Interviewer: The target is the SPOR domain-containing protein from Paenacidovorax monticola: MQAKRYYITVGVFADGANARKVDKQLRQAKLPTQVQTVGTNKGEYTRVRAGPFRKASEARAAARRIRAMGLEAVVFQQR

The starting nanobody, numbered sequentially, is: QVQLQESGGGSVQAGGSLKLSCAASGRTFSRYTMGWFRQAPGQDREFVATISRYGLTLYADSVKGRFTISRDNAKNTGYLQMNSLKPEDTAVYYCAAGKGFFGDSVGLYDYWGQGTQVTVSS

Computed backbone of the complex, before any changes:
Amino acid sequence: MQAKRYYITVGVFADGANARKVDKQLRQAKLPTQVQTVGTNKGEYTRVRAGPFRKASEARAAARRIRAMGLEAVVFQQR
Amino acid sequence: QVQLQESGGGSVQAGGSLKLSCAASGRTFSRYTMGWFRQAPGQDREFVATISRYGLTLYADSVKGRFTISRDNAKNTGYLQMNSLKPEDTAVYYCAAGKGFFGDSVGLYDYWGQGTQVTVSS
């Protein structure tokens, strides 16, 4: 059985420089981060997430902190 | 549905200032990320600035330090204060709003104003 992982999507960017600005704010808040390039039939985008978190409760607490910073925070469970 | 109306555009000399407004109607503005984009003739719409519904801001490098995005949710209005204007800032400026993720892509914004012209002369 794989360990459950939770992520919080914070933003999606066409310009990787803008993604790095948001990633920096998350790291300055001592949050774990993941920055991934996502390819689509319309081009490449950079997705910034907080995580991974092992527990849903940890992800929800982090989401509240991220929202308090003025960011959108949508929690996902990754299988 | 939300409807957006820009105002405050005009002509200024280089080094001057303008403040754009974006009035929202139809739905509560506070539920949306708001952005400003601009389009010069022959070019695609270019990201200028965005502000999350909770007040986080992001600026294009070309305007950072000169432009300030803000919002007044009680008045359903967004603003773009433009200082130290350059001829390169000449464009039609569009206000946009979206409920999706925070970001700089045109595709994240569902609602758009009609645009206001800003002209900066040497």

Designer: All structures and outcomes here are model predictions, untested by experiment.

Interviewer: Binder Leu56 in CDR2 touches target Gly70 and Leu71. Phe102 in CDR3 pairs backbones with target Val12 and contacts Phe13, Val22 and Leu71. Would Leu56Ile + Phe102Tyr be a step backward?

Designer: Yes, predicted binding worsens, with no reliable pose to show new contacts. Tyrosine's hydroxyl may suit that greasy patch poorly. The start remains the current lead.

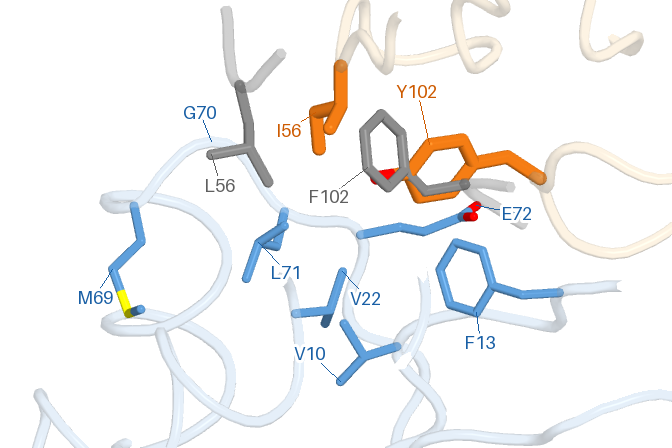
Phe102Tyr + Leu56Ile near target Phe13, Val22 and Leu71, with old side chains gray, new ones orange and target residues blue. In every panel, a dashed line is a polar contact in that particular model; some don't hold up in repeat predictions, and the text doesn't count them.

Interviewer: Binder Tyr54 in CDR2 rests against target Arg67 and Gly70. Asp104 in CDR3 touches target Phe13 and hydrogen-bonds to Asn18 and the Ala14 and Asp15 backbone. True or false: Tyr54Trp + Asp104Asn is predicted to bind less tightly.

Designer: True, and its placement is uncertain. Asparagine may accept those hydrogen bonds less well than charged aspartate.

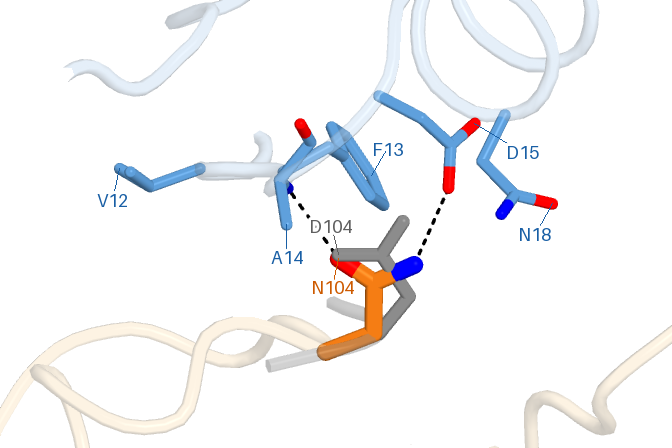
Asp104Asn beside target Ala14, Asp15 and Asn18.

Interviewer: In CDR2, binder Leu58 contacts target Phe13, Asn18 and Lys21, and Tyr59's backbone bonds to Lys21. Gly103 in CDR3 grazes target Val12 and Phe13. Is Leu58Trp + Tyr59Trp + Gly103Tyr stronger or weaker?

Designer: Weaker, by prediction. No dependable pose emerges, so crowding by the larger rings is only a guess.

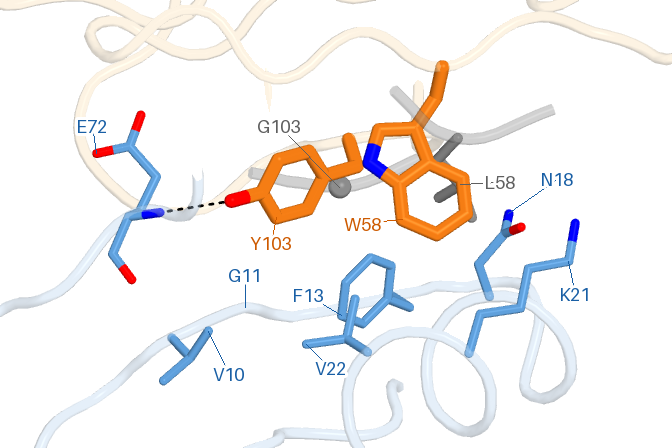
Leu58Trp + Gly103Tyr near target Phe13, Asn18 and Lys21.

Interviewer: I'm worried Gly55Tyr + Leu58Ile + Asp104Ser might wreck binding. Binder Gly55 in CDR2 has no steady contact, but the other two flank target Phe13 and Asn18. Should I be?

Designer: Yes, predicted binding falls sharply and the pose is unresolved. Serine may be too short to replace aspartate's hydrogen bonds.

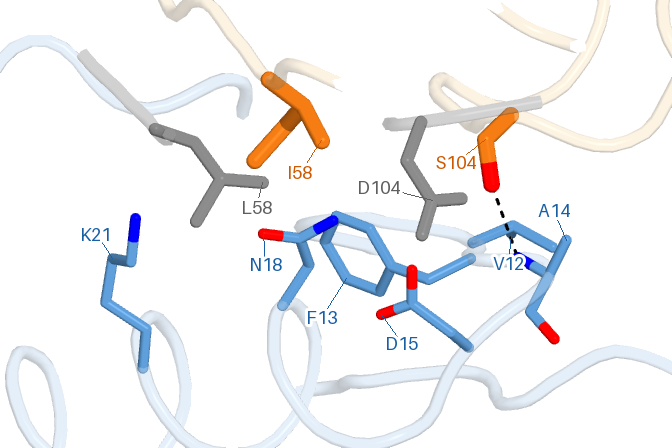
Asp104Ser + Leu58Ile near target Phe13, Asp15 and Asn18.

Interviewer: Would Gly55Val + Asp104Leu, changing that same free glycine and hydrogen-bonding aspartate, set the binder back?

Designer: Yes, a long way in the model, with no trustworthy pose. Leucine's side chain cannot hydrogen-bond, and the CDR2 turn may also need glycine's flexibility.

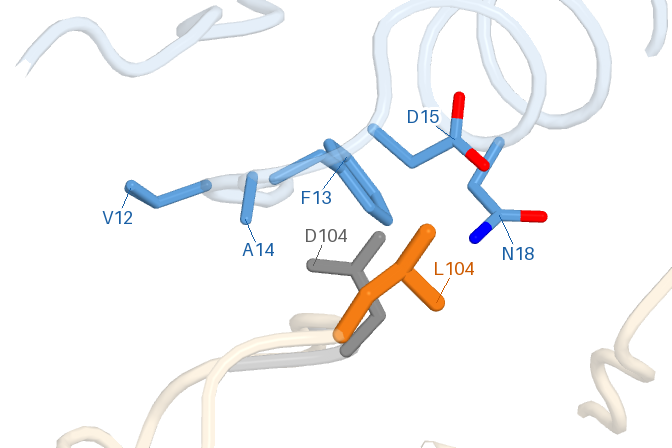
Asp104Leu, overlaid on the earlier pose, beside target Ala14, Asp15 and Asn18.

Interviewer: Leu56Lys + Leu58Arg replaces the binder leucines against target Leu71 and Phe13. True or false: predicted binding weakens.

Designer: True, greatly, and the binder has no clear position. Arg58 might be repelled by target Lys21, but the mutations aren't separated.

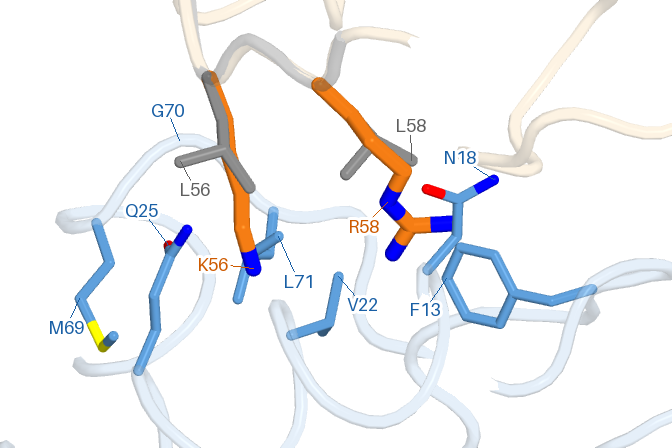
Leu56Lys + Leu58Arg, overlaid on the earlier pose, near target Phe13, Asn18 and Leu71.

Interviewer: Binder Thr33 in CDR1 brushes target Glu72, Arg53 in CDR2 forms a salt bridge with it, and Leu58 meets target Phe13. Is Thr33Asn + Arg53Glu + Leu58Met stronger or weaker?

Designer: The prediction is weaker, without a settled pose. Putting a negative charge opposite Glu72 plausibly turns attraction into repulsion.

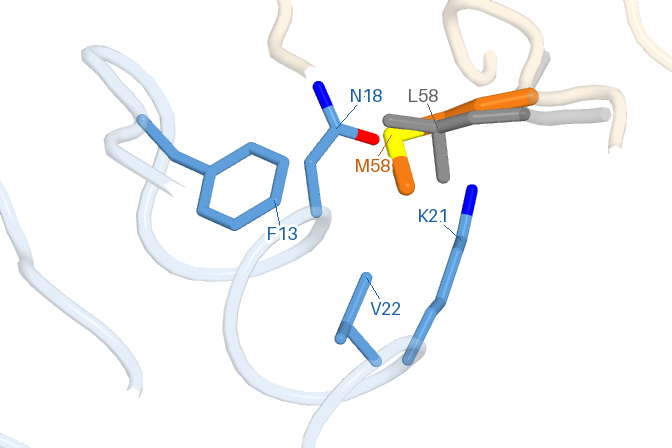
Leu58Met near target Phe13, Asn18 and Lys21.

Interviewer: Arg53His + Tyr54Leu + Gly103Ile changes the binder's partners for target Glu72, Arg67 and Val12, respectively. Should I worry?

Designer: Yes, binding is expected to worsen, and the pose is doubtful. Histidine, shorter and mostly neutral, probably gives up the salt bridge.

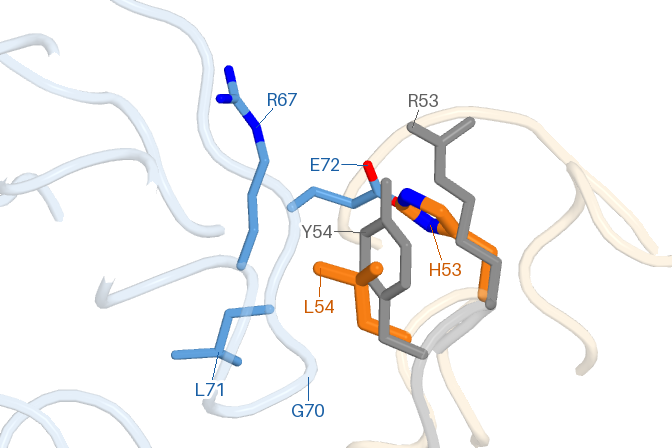
Tyr54Leu + Arg53His, overlaid on the earlier pose, near target Arg67 and Glu72.

Interviewer: Would Leu58Phe + Asp104Phe, at the binder positions around target Phe13 and Asn18, be a step backward?

Designer: Yes, a large predicted one, with no credible pose. A phenyl ring cannot supply aspartate's hydrogen bonds. The start is still the current lead.

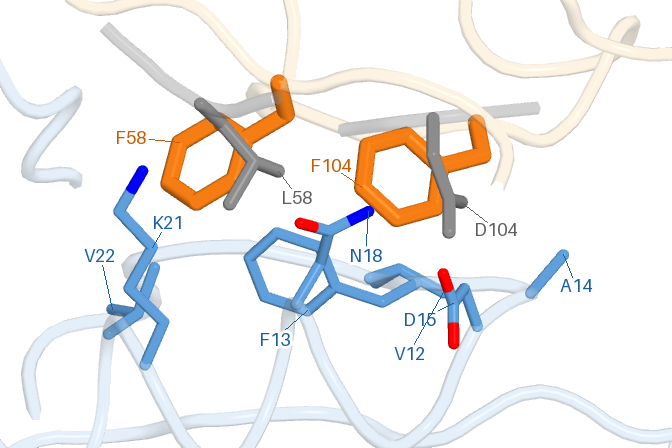
Asp104Phe + Leu58Phe near target Phe13, Asp15 and Asn18.

Interviewer: Binder Thr33 skims target Glu72, while Phe102 sits against target Phe13, Val22 and Leu71. True or false: Thr33Val + Phe102Leu binds less tightly.

Designer: False; it is predicted to bind more tightly and becomes the current lead. Val33 rests against Glu72. Leu102 gives up the ring's contacts but pairs backbones with target Val10 as well as Val12. Binder Ser52, Arg53 and Leu56 also gain contacts at target Gly70 or Glu72. Perhaps the smaller leucine lets the binder settle closer, though valine may contribute.

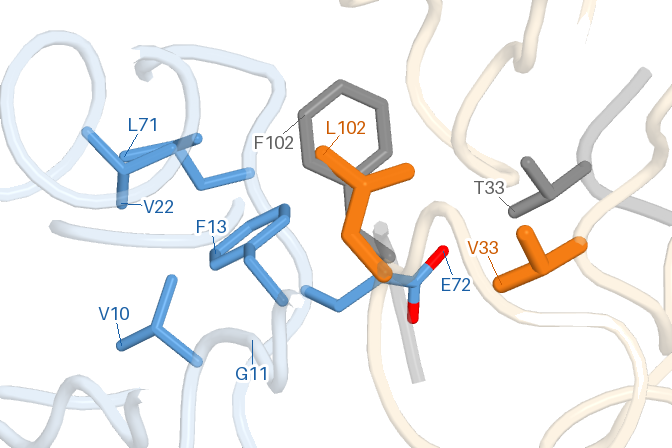
Phe102Leu + Thr33Val near target Val10, Phe13 and Glu72.

Interviewer: Binder Leu56 now touches target Leu71 and pairs backbones with Gly70. Ser105 in CDR3 touches and hydrogen-bonds to target Tyr45. Is Leu56Arg + Ser105Ala stronger or weaker?

Designer: Stronger in the model, so both are carried forward. Arg56 keeps leucine's contacts and adds a hydrogen bond to Gln25 on a target helix. Ala105 still touches Tyr45, without the bond. Arginine's long stem and polar tip seem to suit this spot, so the earlier lysine design doesn't rule out positive charge here.

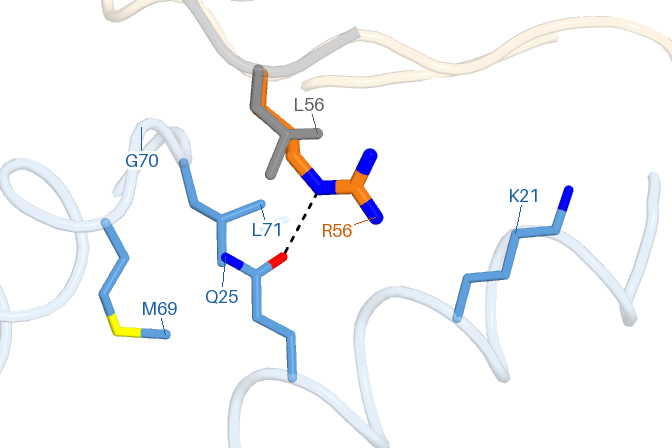
Leu56Arg near target Gln25, Gly70 and Leu71.

Interviewer: Binder Ser52 in CDR2 bonds to target Gly70's backbone and touches Glu72; Leu58 now contacts target Phe13 and Lys21. Should I fear Ser52Lys + Leu58Ala?

Designer: Yes, predicted binding drops steeply, and no convincing pose remains. Lysine may not fit serine's space, while alanine probably leaves a gap.

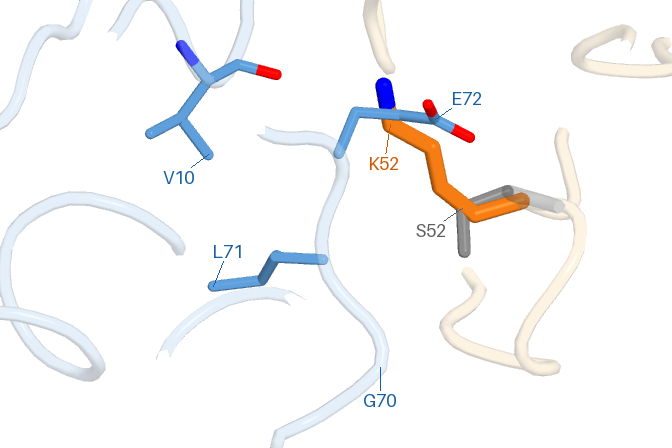
Ser52Lys, overlaid on the earlier pose, near target Gly70 and Glu72.

Interviewer: In CDR3, binder Gly103 grazes target Val12 and Phe13, Gly107 grazes target Lys42 and Tyr45, and Leu108 contacts Val12. Would Gly103Ser + Gly107Glu + Leu108Phe lose ground?

Designer: No, it is a large predicted advance and the new current lead. Ser103 bonds to Val12's backbone. Glu107 hydrogen-bonds to target Thr40 and Tyr45 and lies against Lys42, whose charge may complement it. Phe108 spans Val12 and Tyr45. Nearby, binder Leu102 gains target Phe13, Phe101 trades target Val74 for Gly11, and Leu58 trades Lys21 for Asn18. The mutations seem to fill underused space, but share the credit.

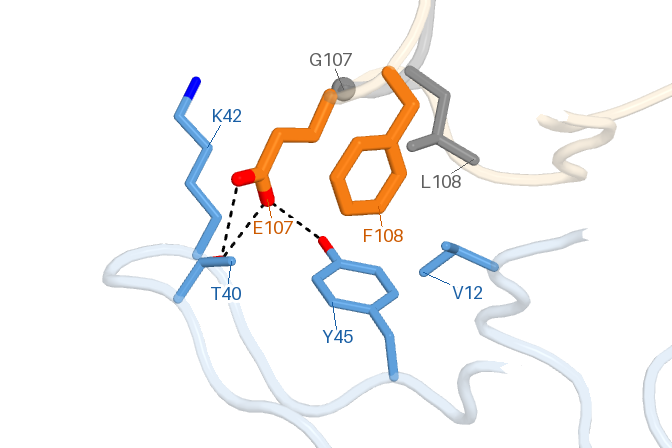
Gly107Glu + Leu108Phe near target Val12, Thr40, Lys42 and Tyr45.

Interviewer: Binder Val33 touches target Glu72, and Arg56 bonds to target Gln25 and Gly70. True or false: Val33His + Arg56Met binds less tightly.

Designer: False; predicted binding is roughly equal, so the current lead stays. His33 only brushes Glu72. Met56 loses Gln25 but keeps Gly70 and Leu71 and reaches target Lys21, which binder Thr57 and Leu58 now also contact. Those gains may offset the losses.

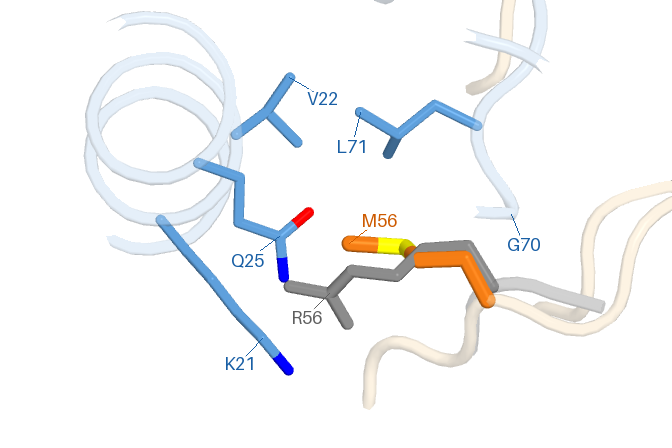
Arg56Met near target Lys21, Gln25 and Leu71.

Interviewer: Binder Phe29 in CDR1 has no steady contact, while Glu107 and Phe108 meet at target Tyr45. Is Phe29Leu + Glu107Gly + Phe108Leu stronger or weaker?

Designer: Weaker, as modelled. Gly107 loses the hydrogen bonds, Leu108 touches Tyr45 but not Val12, and Leu29 stays off the interface. That supports the value of Glu107 and Phe108 together, although Leu29 could act indirectly.

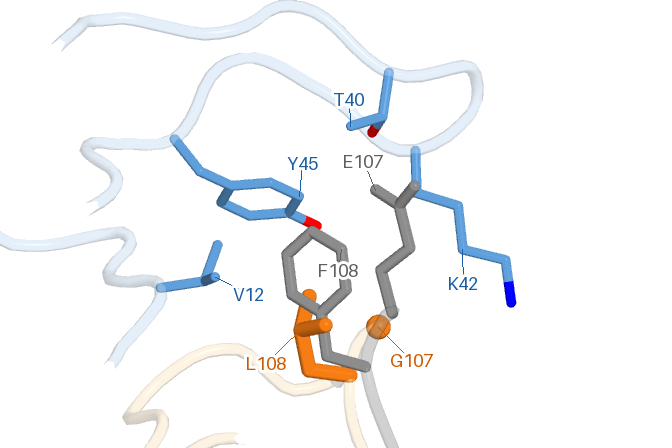
Glu107Gly + Phe108Leu near target Val12, Thr40 and Tyr45.

Interviewer: Binder Val33 lies against target Glu72, and Leu58 against target Phe13 and Asn18. Should Val33Tyr + Leu58Met worry me?

Designer: Yes, predicted binding declines. Tyr33 still touches Glu72, and Met58 adds target Lys21 and Val22, but binder Leu102 loses Phe13 and Glu107 fits less closely against target Thr40. The contacts don't clearly explain the result.

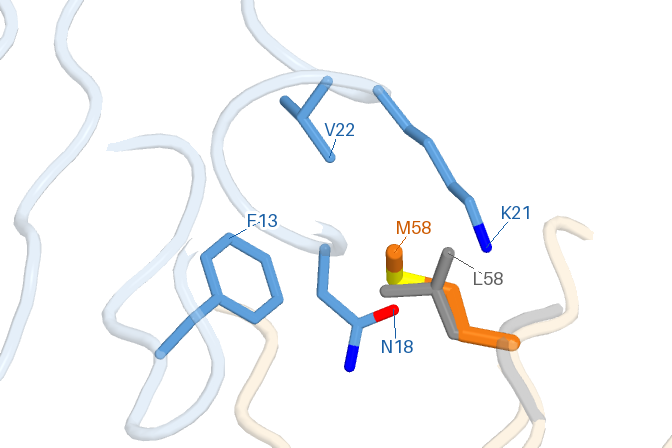
Leu58Met near target Phe13, Asn18, Lys21 and Val22.

Interviewer: Which design is best overall?

Designer: The one carrying Thr33Val + Leu56Arg + Phe102Leu + Gly103Ser + Ser105Ala + Gly107Glu + Leu108Phe, predicted to bind far better than the start, in a confidently modelled pose: QVQLQESGGGSVQAGGSLKLSCAASGRTFSRYVMGWFRQAPGQDREFVATISRYGRTLYADSVKGRFTISRDNAKNTGYLQMNSLKPEDTAVYYCAAGKGFLSDAVEFYDYWGQGTQVTVSS

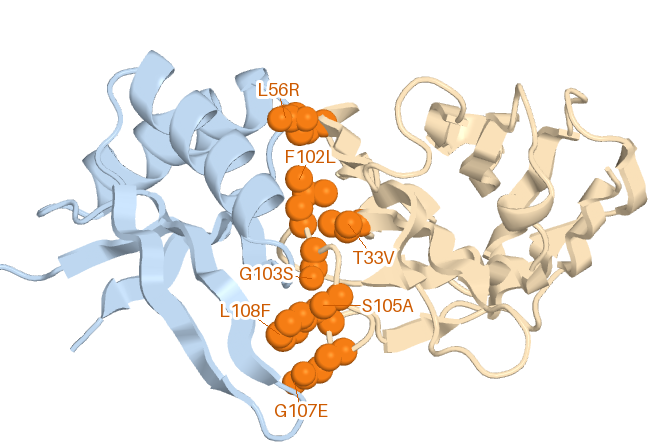
The final complex, with the target pale blue, the binder pale orange and the changed side chains as orange spheres.

Interviewer: What does this target want from a binder?

Designer: The predictions favor a CDR3 lying along the target's Val10 to Phe13 strand, with hydrophobic Phe101, Leu102 pairing backbones, and small, polar Ser103. Asp104 bonds to the following loop and Asn18, while Ala105, Glu107 and aromatic Phe108 gather around target Tyr45.

Around target Gly70 and Glu72, they favor compact Val33 and Ser52, positive Arg53, aromatic Tyr54 and a long side chain such as arginine or methionine at binder position 56. Leu58 covers target Phe13.

They argue against replacing binder Asp104, Leu58 or Arg53, and against bulk at 52, 55 or 103. Every such design fares worse in the model, but each carries several mutations, so the individual warnings remain inferences.